# Side-chain replacements in a minibinder against a Corynebacterium DUF2505 protein

The binder covers a largely hydrophobic surface of a DUF2505 domain-containing protein from Corynebacterium, formed by helices, loops and a few strand positions. All structures and changes in binding described here are computational predictions that no measurement has confirmed.

Target sequence: MTTNSENTHSIGFPLADVHAALSSQEYWEYEAKNIGDEPGEVRSFTGGPNVKAELAEKLPIDAVPESFRAMVPAALELARTVTLGPIEGGRATGTVTAEVSGLPVKFNADLVLQDADGATTLNAKSAVDVKIPMMGSMLEPKIMAWVEQFIAHESSLIEKYLKENA

Starting design, a minibinder of 74 residues: QKSHFFFHVLFFIIQAILFFLYLRSSSGGPSDDVVEEFAEDFKELLDSVDEKTSFEDIQERFDELIRRAKRRLQ

The predicted pose of the binder on its target:
């Protein structure tokens, strides 16, 4: 089963500024340090004209109950690949793909950044797929809610990064 | 505050998946009733928490769900 959603967020900076930030390794290092309690990692980055960033966030294995901790992979990670194309005609398109290592949980989004009178809108068309019998249909809406919050959080981090560099 | 809470939610979703896989790997496997009860209880847990709920409170409630499911496997 696949769950889909579409959401739009506003970033109070011009498209050129938002795009330049996302085209820099410095932004992704900033995001990694600020996205959660423990620093994430930028595993690879390729700058324009077609940006690609590969990111990982480690999950706290120590908090997993002892009775099933032995089933946890040596590294339990949320891994993401982000792409972003060049600005053309006041917009840029990109993608996010993400998965949790060793689990049948994936999400992806198609992103559009659009100029909006001195600000930027980020539109995300997201999909979540959980292939777990009996639990998948219950979990997909919860994971989609998480995805929506994650994208909103990322939009605010972009804005915060730009404020700090102005 | 939002960044802490929503990563906590993701972490607990992942733990629930891992526990489900643990249940599937058990000798004899779980009955559908045990799995369905765990899934419903976990859904209610997620519906009942918000940004003000501490990680420790969620952990305690999650651990109780784990204990309940494991008792039904005896």
């Amino acid at each position: 089963m696949t769950t889909n959603s579409e959401n739009t967020h506003s970033i109070g900076f011009p498209l050129a500024d938002v795009h330049a930030a996302l085209s820099s390794q410095e932004y992704w290092e900033y995001e990694a340090k600020n996205i959660g309690d423990e620093p994430g990692e930028v595993r690879s980055f390729t700058g324009g004209p077609n940006v690609k960033a590969e990111l990982a966030e480690k999950l706290p294995i120590d908090a997993v109950p002892e009775s099933f901790r032995a089933m946890v992979p040596a590294a339990l990670e949320l891994a993401r690949t982000v792409t972003l194309g060049p600005i053309e005609g006041g917009r840029a398109t990109g993608t996010v793909t993400a998965e949790v290592s060793g689990l049948p949980v994936k999400f992806n989004a198609d992103l559009v950044l659009q100029d909006a009178d001195g600000a930027t809108t980020l539109n995300a068309k997201s999909a979540v797929d959980v292939k777990i019998p009996m639990m998948g249909s219950m979990l997909e809406p919860k994971i989609m809610a998480w995805v929506e919050q994650f994208i909103a959080h990322e939009s605010s981090l972009i804005e915060k990064y730009l404020k700090e560099n102005a | 505050q939002k960044s802490h809470f929503f990563f906590h939610v993701l972490f607990f979703i992942i733990q629930a998946i891992l526990f489900f896989l643990y249940l599937r790997s058990s000798s004899g496997g779980p009955s559908d009733d045990v799995v369905e009860e765990f899934a419903e209880d976990f859904k209610e847990l997620l519906d009942s928490v918000d940004e003000k709920t501490s990680f420790e409170d969620i952990q305690e409630r999650f651990d109780e769900l784990i204990r309940r499911a494991k008792r039904r496997l005896q």

Binder helix 1 runs from an aromatic patch on the target (W146, F150, H153), past L59, L76 and L103, to F68 and M71. Helix 2 covers target M134, M135, M138 and K142, while helix 3 lies near A63, S67 and F68. Each variant carries replacements in the binder and is compared with the reference, the best design up to that point.

## 1. F11L and V35A

With F11L and V35A, predicted affinity improves over the starting design. In helix 1, F11 contacts target P60, A63 and V64, whereas L11 exchanges A63 for L59 and I61, suggesting that leucine fits closer to this loop. In helix 2, A35 gives up the contact with target M134. Neither effect is isolated, and both replacements enter the reference.

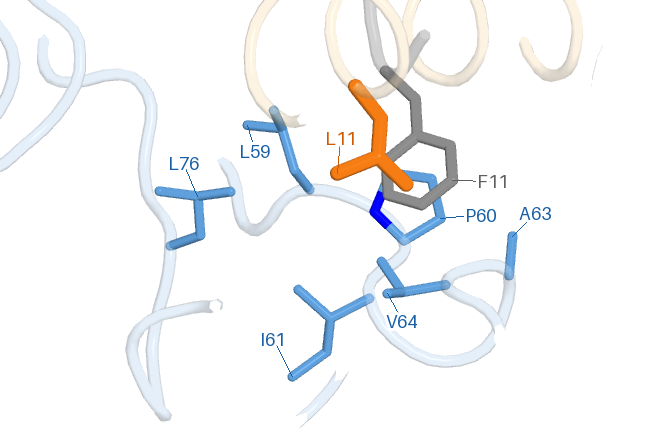
F11L beside target L59, P60, I61, A63 and V64, with the old side chain gray, the new one orange and target residues blue. Only one of the repeated predictions is pictured each time, with dashes for its possible hydrogen bonds; some don't hold up in repeat predictions, and the text doesn't count them.

## 2. L10P and E36G

The computed consequence of L10P and E36G is a loss of binding strength. P10 keeps target W146 but loses L59, and G36 only grazes target M134. Proline lacks a backbone hydrogen-bond donor and glycine adds flexibility, so either could destabilize its helix. The reference is unchanged.

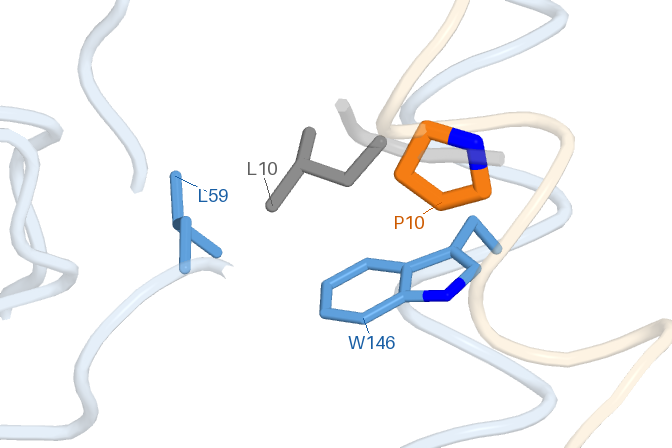
L10P with target L59 and W146.

## 3. F6Y

Carrying F6Y, the binder is predicted to hold the target more strongly than the reference does. This helix 1 residue keeps its backbone hydrogen bond to target W146 and its contacts with W146, Q149 and H153. Tyrosine adds contact with F150 and a hydrogen bond to H153. The likely advantage is a polar hydroxyl gained without sacrificing the ring. F6Y is carried forward.

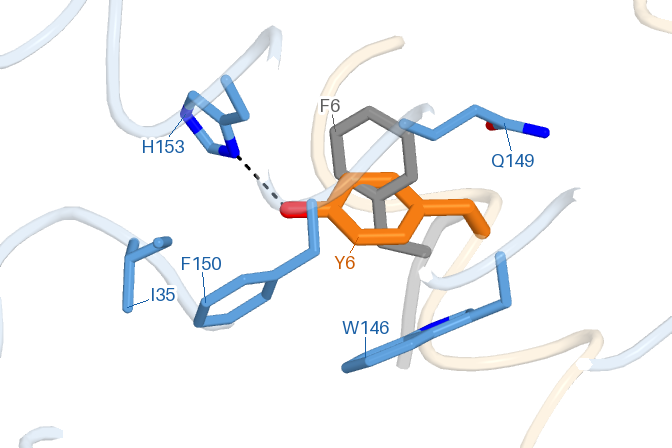
F6Y among target W146, Q149, F150 and H153.

## 4. Q15D and L18F

With Q15D and L18F, both in helix 1, predicted affinity falls far below the reference. D15 still meets target V64 and F68, but places a charge against these nonpolar groups. F18 keeps target L103 and trades V72 for P73 and L76. Elsewhere, binder Y6 loses its hydrogen bond to target H153. Burial of the aspartate or crowding by the ring may be responsible, and neither replacement is kept.

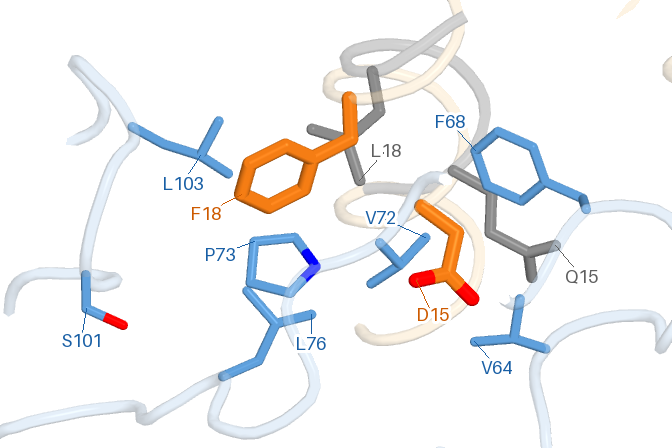
Q15D and L18F near target V64, F68, V72, P73, L76 and L103.

## 5. Y6M and F7R

Y6M and F7R bring a predicted loss in binding. M6 lies against target A145, W146 and Q149, without the tyrosine's hydrogen bonds or its reach to F150 and H153. R7 forms a salt bridge with target D37 but abandons the phenylalanine's contacts with I35, G36, L59, P60, W146 and F150. The ion pair apparently cannot offset the removal of both rings, and the reference stands.

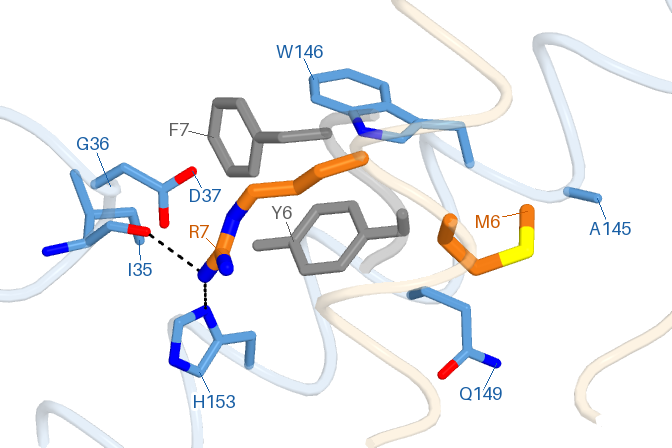
Y6M and F7R near target I35, D37, A145, W146, Q149 and H153.

## 6. F7L and L46M

Carrying F7L and L46M, the binder forms a far weaker predicted interaction than the reference. L7 retains target L59 and P60 but no longer reaches I35, G36, W146 or F150. In helix 2, M46 contacts target K142 just as leucine does. Reduced coverage of the aromatic patch is a plausible cause in this reference, although an effect of L46M cannot be excluded. Both are discarded.

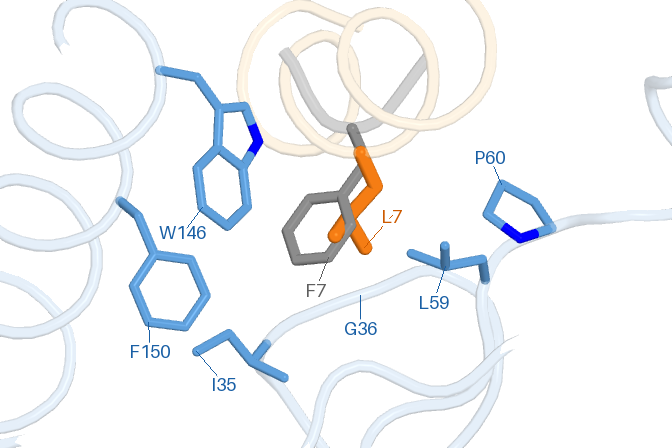
F7L with target I35, G36, L59, P60, W146 and F150.

## 7. S3Y and I14L

With S3Y and I14L, computed affinity rises above the reference. Near the start of helix 1, S3 reaches only target H153, whereas Y3 spreads across W146, Q149, F150 and H153. L14 keeps the isoleucine's partners, target L76, V100 and L103.

The neighbors also rearrange: binder H4 and Y6 lose their hydrogen bonds to the target, and F7 now contacts only target L59 and P60. The new ring may take over coverage of the aromatic patch, but its contribution is not separated from that of I14L. Both join the reference.

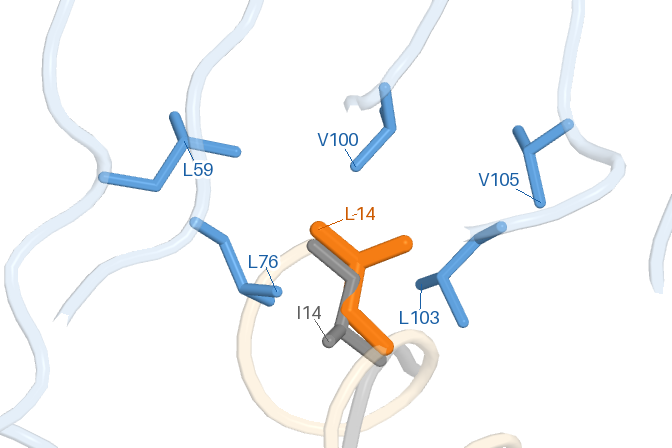
I14L beside target L76, V100 and L103.

## 8. L18I

L18I makes essentially no difference to predicted binding. L18 contacts target F68, V72, P73, L76 and L103, while the β-branched isoleucine keeps only V72 and L103. A nonpolar side chain of this size seems sufficient even with narrower coverage. The reference keeps leucine.

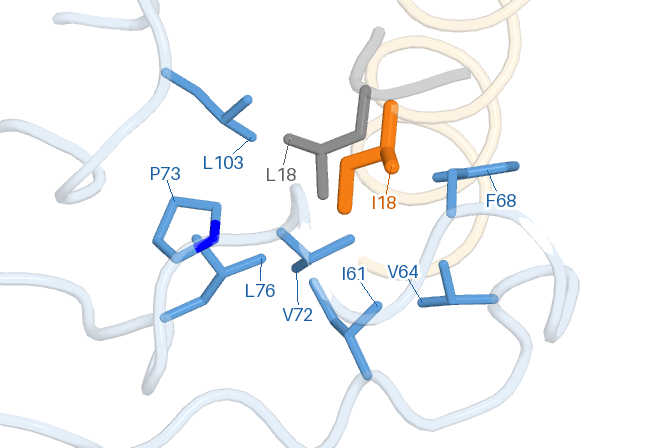
L18I among target F68, V72, P73, L76 and L103.

## 9. F7T and L18I

Carrying F7T and L18I, the binder roughly matches the reference in predicted strength. T7 replaces contacts to target L59 and P60 with a hydrogen bond to W146, and I18 here meets target F68 and L103. The ring at position 7 appears dispensable in this reference, perhaps because binder Y3 covers the aromatic patch. Neither replacement is adopted.

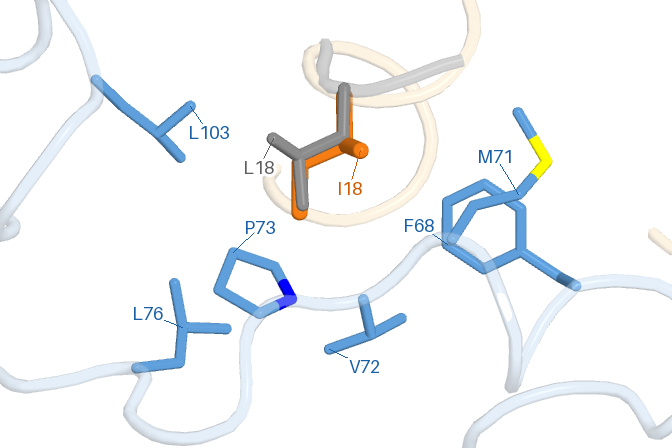
L18I with target F68, V72, P73, L76 and L103.

## 10. A39V and Q59M

With A39V and Q59M, predicted affinity stays near the reference. In helix 2, the larger V39 adds target M134 to the existing M135 contact. In helix 3, Q59 rests against target P65, whereas M59 only brushes A63 and P65. Added hydrophobicity at these flanking sites brings no evident net benefit, and the reference remains.

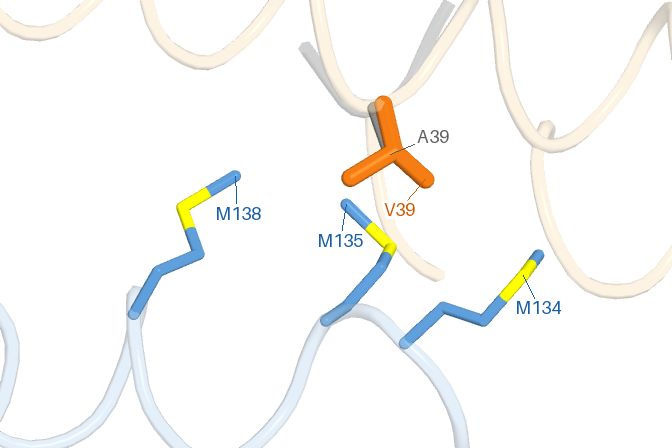
A39V beside target M134, M135 and M138.

## 11. F7M and K43P

F7M and K43P leave computed binding about the same. M7 keeps target L59 and exchanges P60 for W146, while P43 preserves the lysine's contact with target M138. Proline would ordinarily strain helix 2, and the contacts do not explain why it is tolerated. The pair is not carried forward.

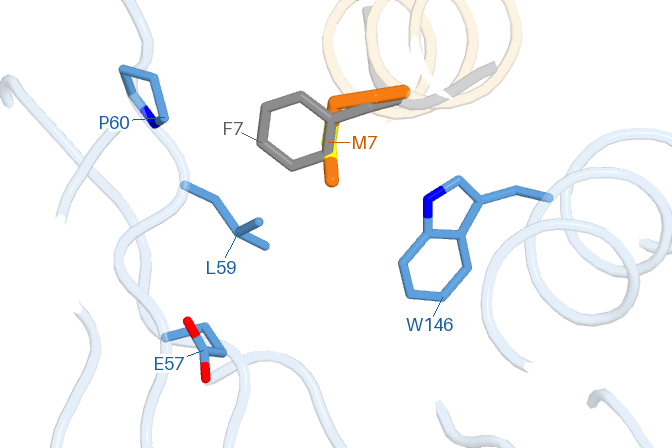
F7M near target L59, P60 and W146.

## 12. Q1N and F12L

Carrying Q1N and F12L, the binder is expected to bind about as strongly as the reference. The terminal Q1 has only marginal contact with target H153, and N1 has no stable partner. Neither phenylalanine nor leucine at position 12 of helix 1 consistently meets the target, which probably accounts for the indifference. The reference is retained.

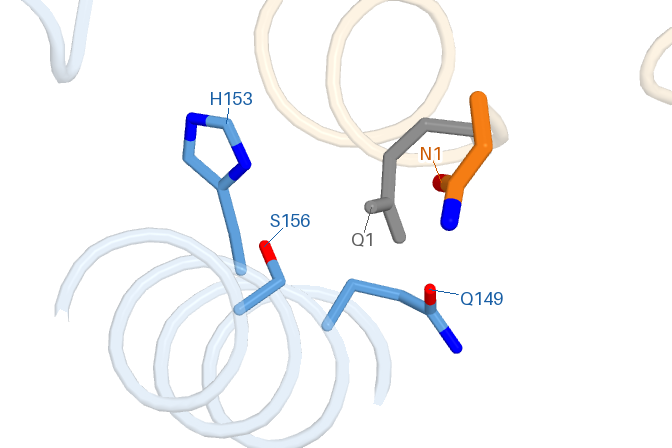
Q1N near target Q149, H153 and S156.

## 13. F7N and K70R

With F7N and K70R, predicted affinity holds at about the reference level. N7 leaves target L59 and P60 and only skims D37 and W146. In helix 3, K70 hydrogen-bonds to the backbone of target S67 and contacts M71, whereas R70 loses M71 but still bonds to S67. Either long, basic donor seems adequate there. Neither replacement is kept.

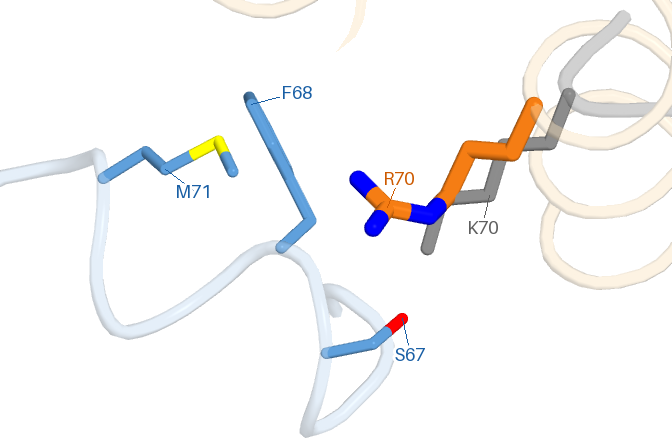
K70R beside target S67, F68 and M71.

## 14. A16T

The predicted consequence of A16T is a large loss in binding. Alanine and threonine alike make only glancing contact with target M135, so the interface contacts do not explain it. Threonine is larger, β-branched and less favorable in a helix, and may disturb helix 1 or its fit within the binder. The reference keeps A16.

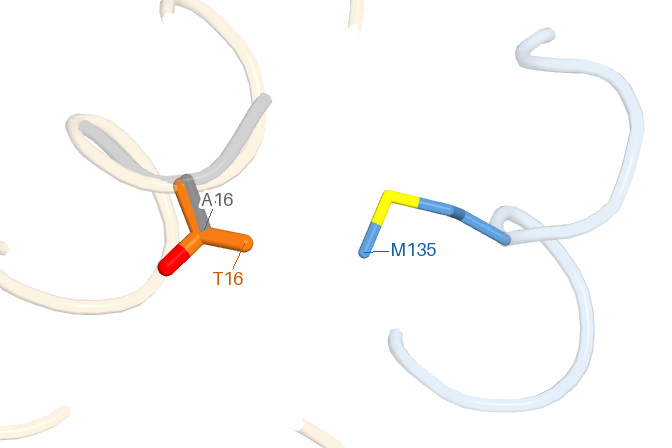
A16T with target M135.

## 15. F7N and L10F

Carrying F7N and L10F, the binder forms a predicted interaction comparable to that of the reference. N7 gives up target L59 and P60 and hydrogen-bonds to W146. F10 keeps the leucine's contacts with target I143 and W146 and adds L59, possibly occupying some of the vacated space. The reference does not change.

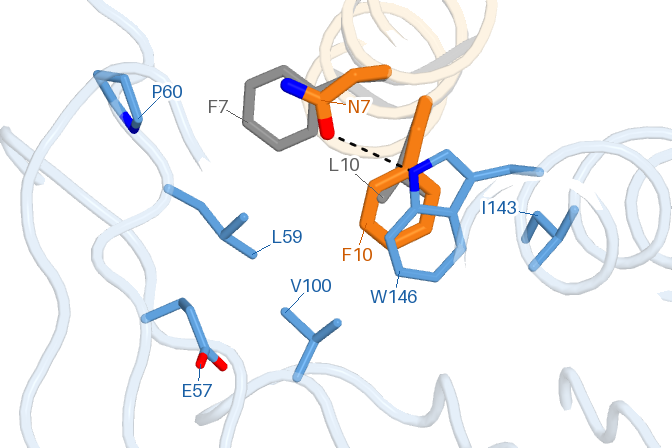
F7N and L10F near target L59, P60, I143 and W146.

## 16. Q15W and F19G

With Q15W and F19G, predicted affinity declines from the reference. W15 retains target V64 and F68 and extends to L76. G19 loses the ring that lies against target F68 and M71, leaving only a faint contact with F68. Lost nonpolar contact and a more flexible helix 1 could explain the decline, though the bulky tryptophan may also contribute. Both are set aside.

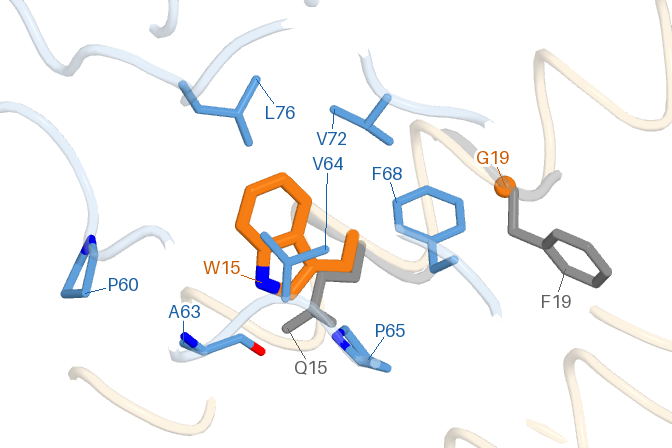
Q15W and F19G near target V64, F68 and L76.

## 17. L10E and D47Y

L10E and D47Y make little difference to computed binding. E10 preserves contact with target I143 and W146, presumably through its methylene groups. In helix 2, Y47 trades the salt bridge with target K142 for contacts with M138 and K142 and a hydrogen bond to the M138 backbone. The effects may be small or may offset each other. The reference stands.

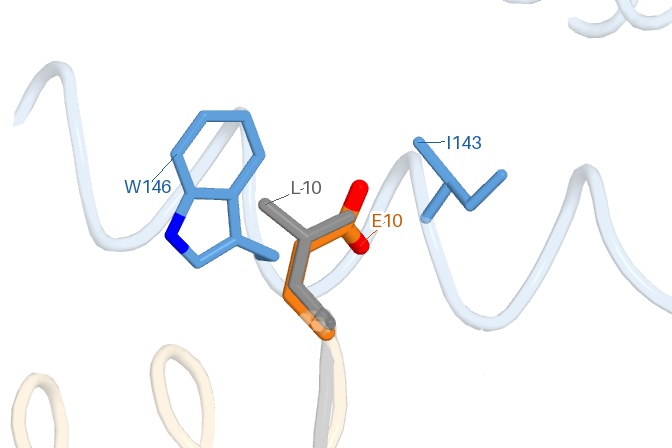
L10E beside target I143 and W146.

## 18. L11K

Carrying L11K, the binder is predicted to bind about as well as the reference. L11 rests against target L59 and P60, whereas K11 makes only slight contact with L59. Elsewhere, binder H4 hydrogen-bonds to target D37, and binder F12 and L14 gain target A63 and V105, respectively, which may compensate. L11K is not adopted.

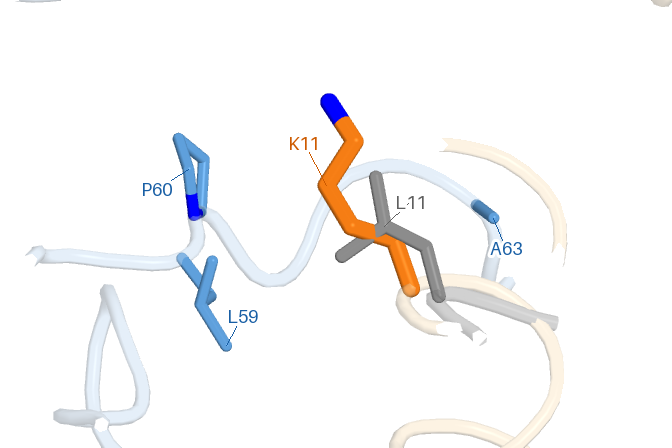
L11K near target L59, P60 and A63.

## The resulting design

The best design overall is variant 7, which carries S3Y, F6Y, F11L, I14L and V35A. Its interface is modelled with confidence, and its predicted binding is far stronger than that of the starting design.

Final sequence: QKYHFYFHVLLFILQAILFFLYLRSSSGGPSDDVAEEFAEDFKELLDSVDEKTSFEDIQERFDELIRRAKRRLQ

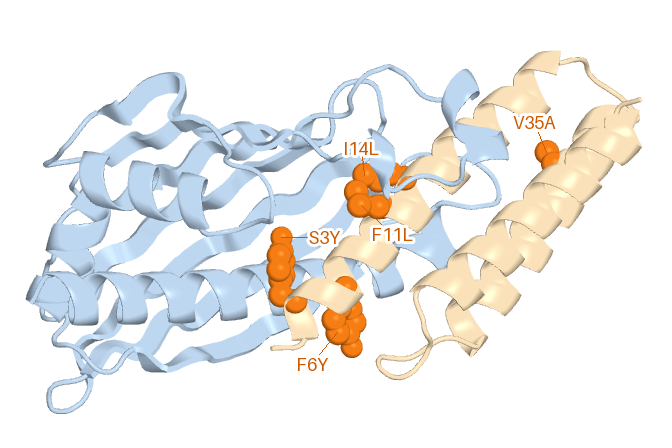
The whole final complex, with the target pale blue, the binder pale orange and side chains that differ from the start as orange spheres.

## What the target favors

The predictions favor aromatic coverage of target W146, Q149, F150 and H153, supplied here by binder Y3 and Y6. Of the retained replacements, only F6Y shows a predicted gain on its own. Further along helix 1, medium-sized aliphatic residues at 13, 14, 17 and 18 cover target L76, V100, L103, I132, L139 and I143, while F19 and F20 meet target F68, M71 and the loop around M134. Several of these positions are never varied, so their importance is inferred from contacts.

Helices 2 and 3 provide flanking contacts, including binder D47 with target K142 and binder K70 with target S67, and both positions accept an alternative. Positions 7, 10 and 11 tolerate even polar side chains in the variants containing Y3 and L14.

The clearest replacement to avoid is A16T. The predictions also caution against removing the ring at 7 without other cover for the aromatic patch, against proline at 10 or glycine at 19 or 36, and against aspartate or tryptophan at 15 or phenylalanine at 18. Each of these last cautions rests on paired replacements, so the individual costs remain uncertain.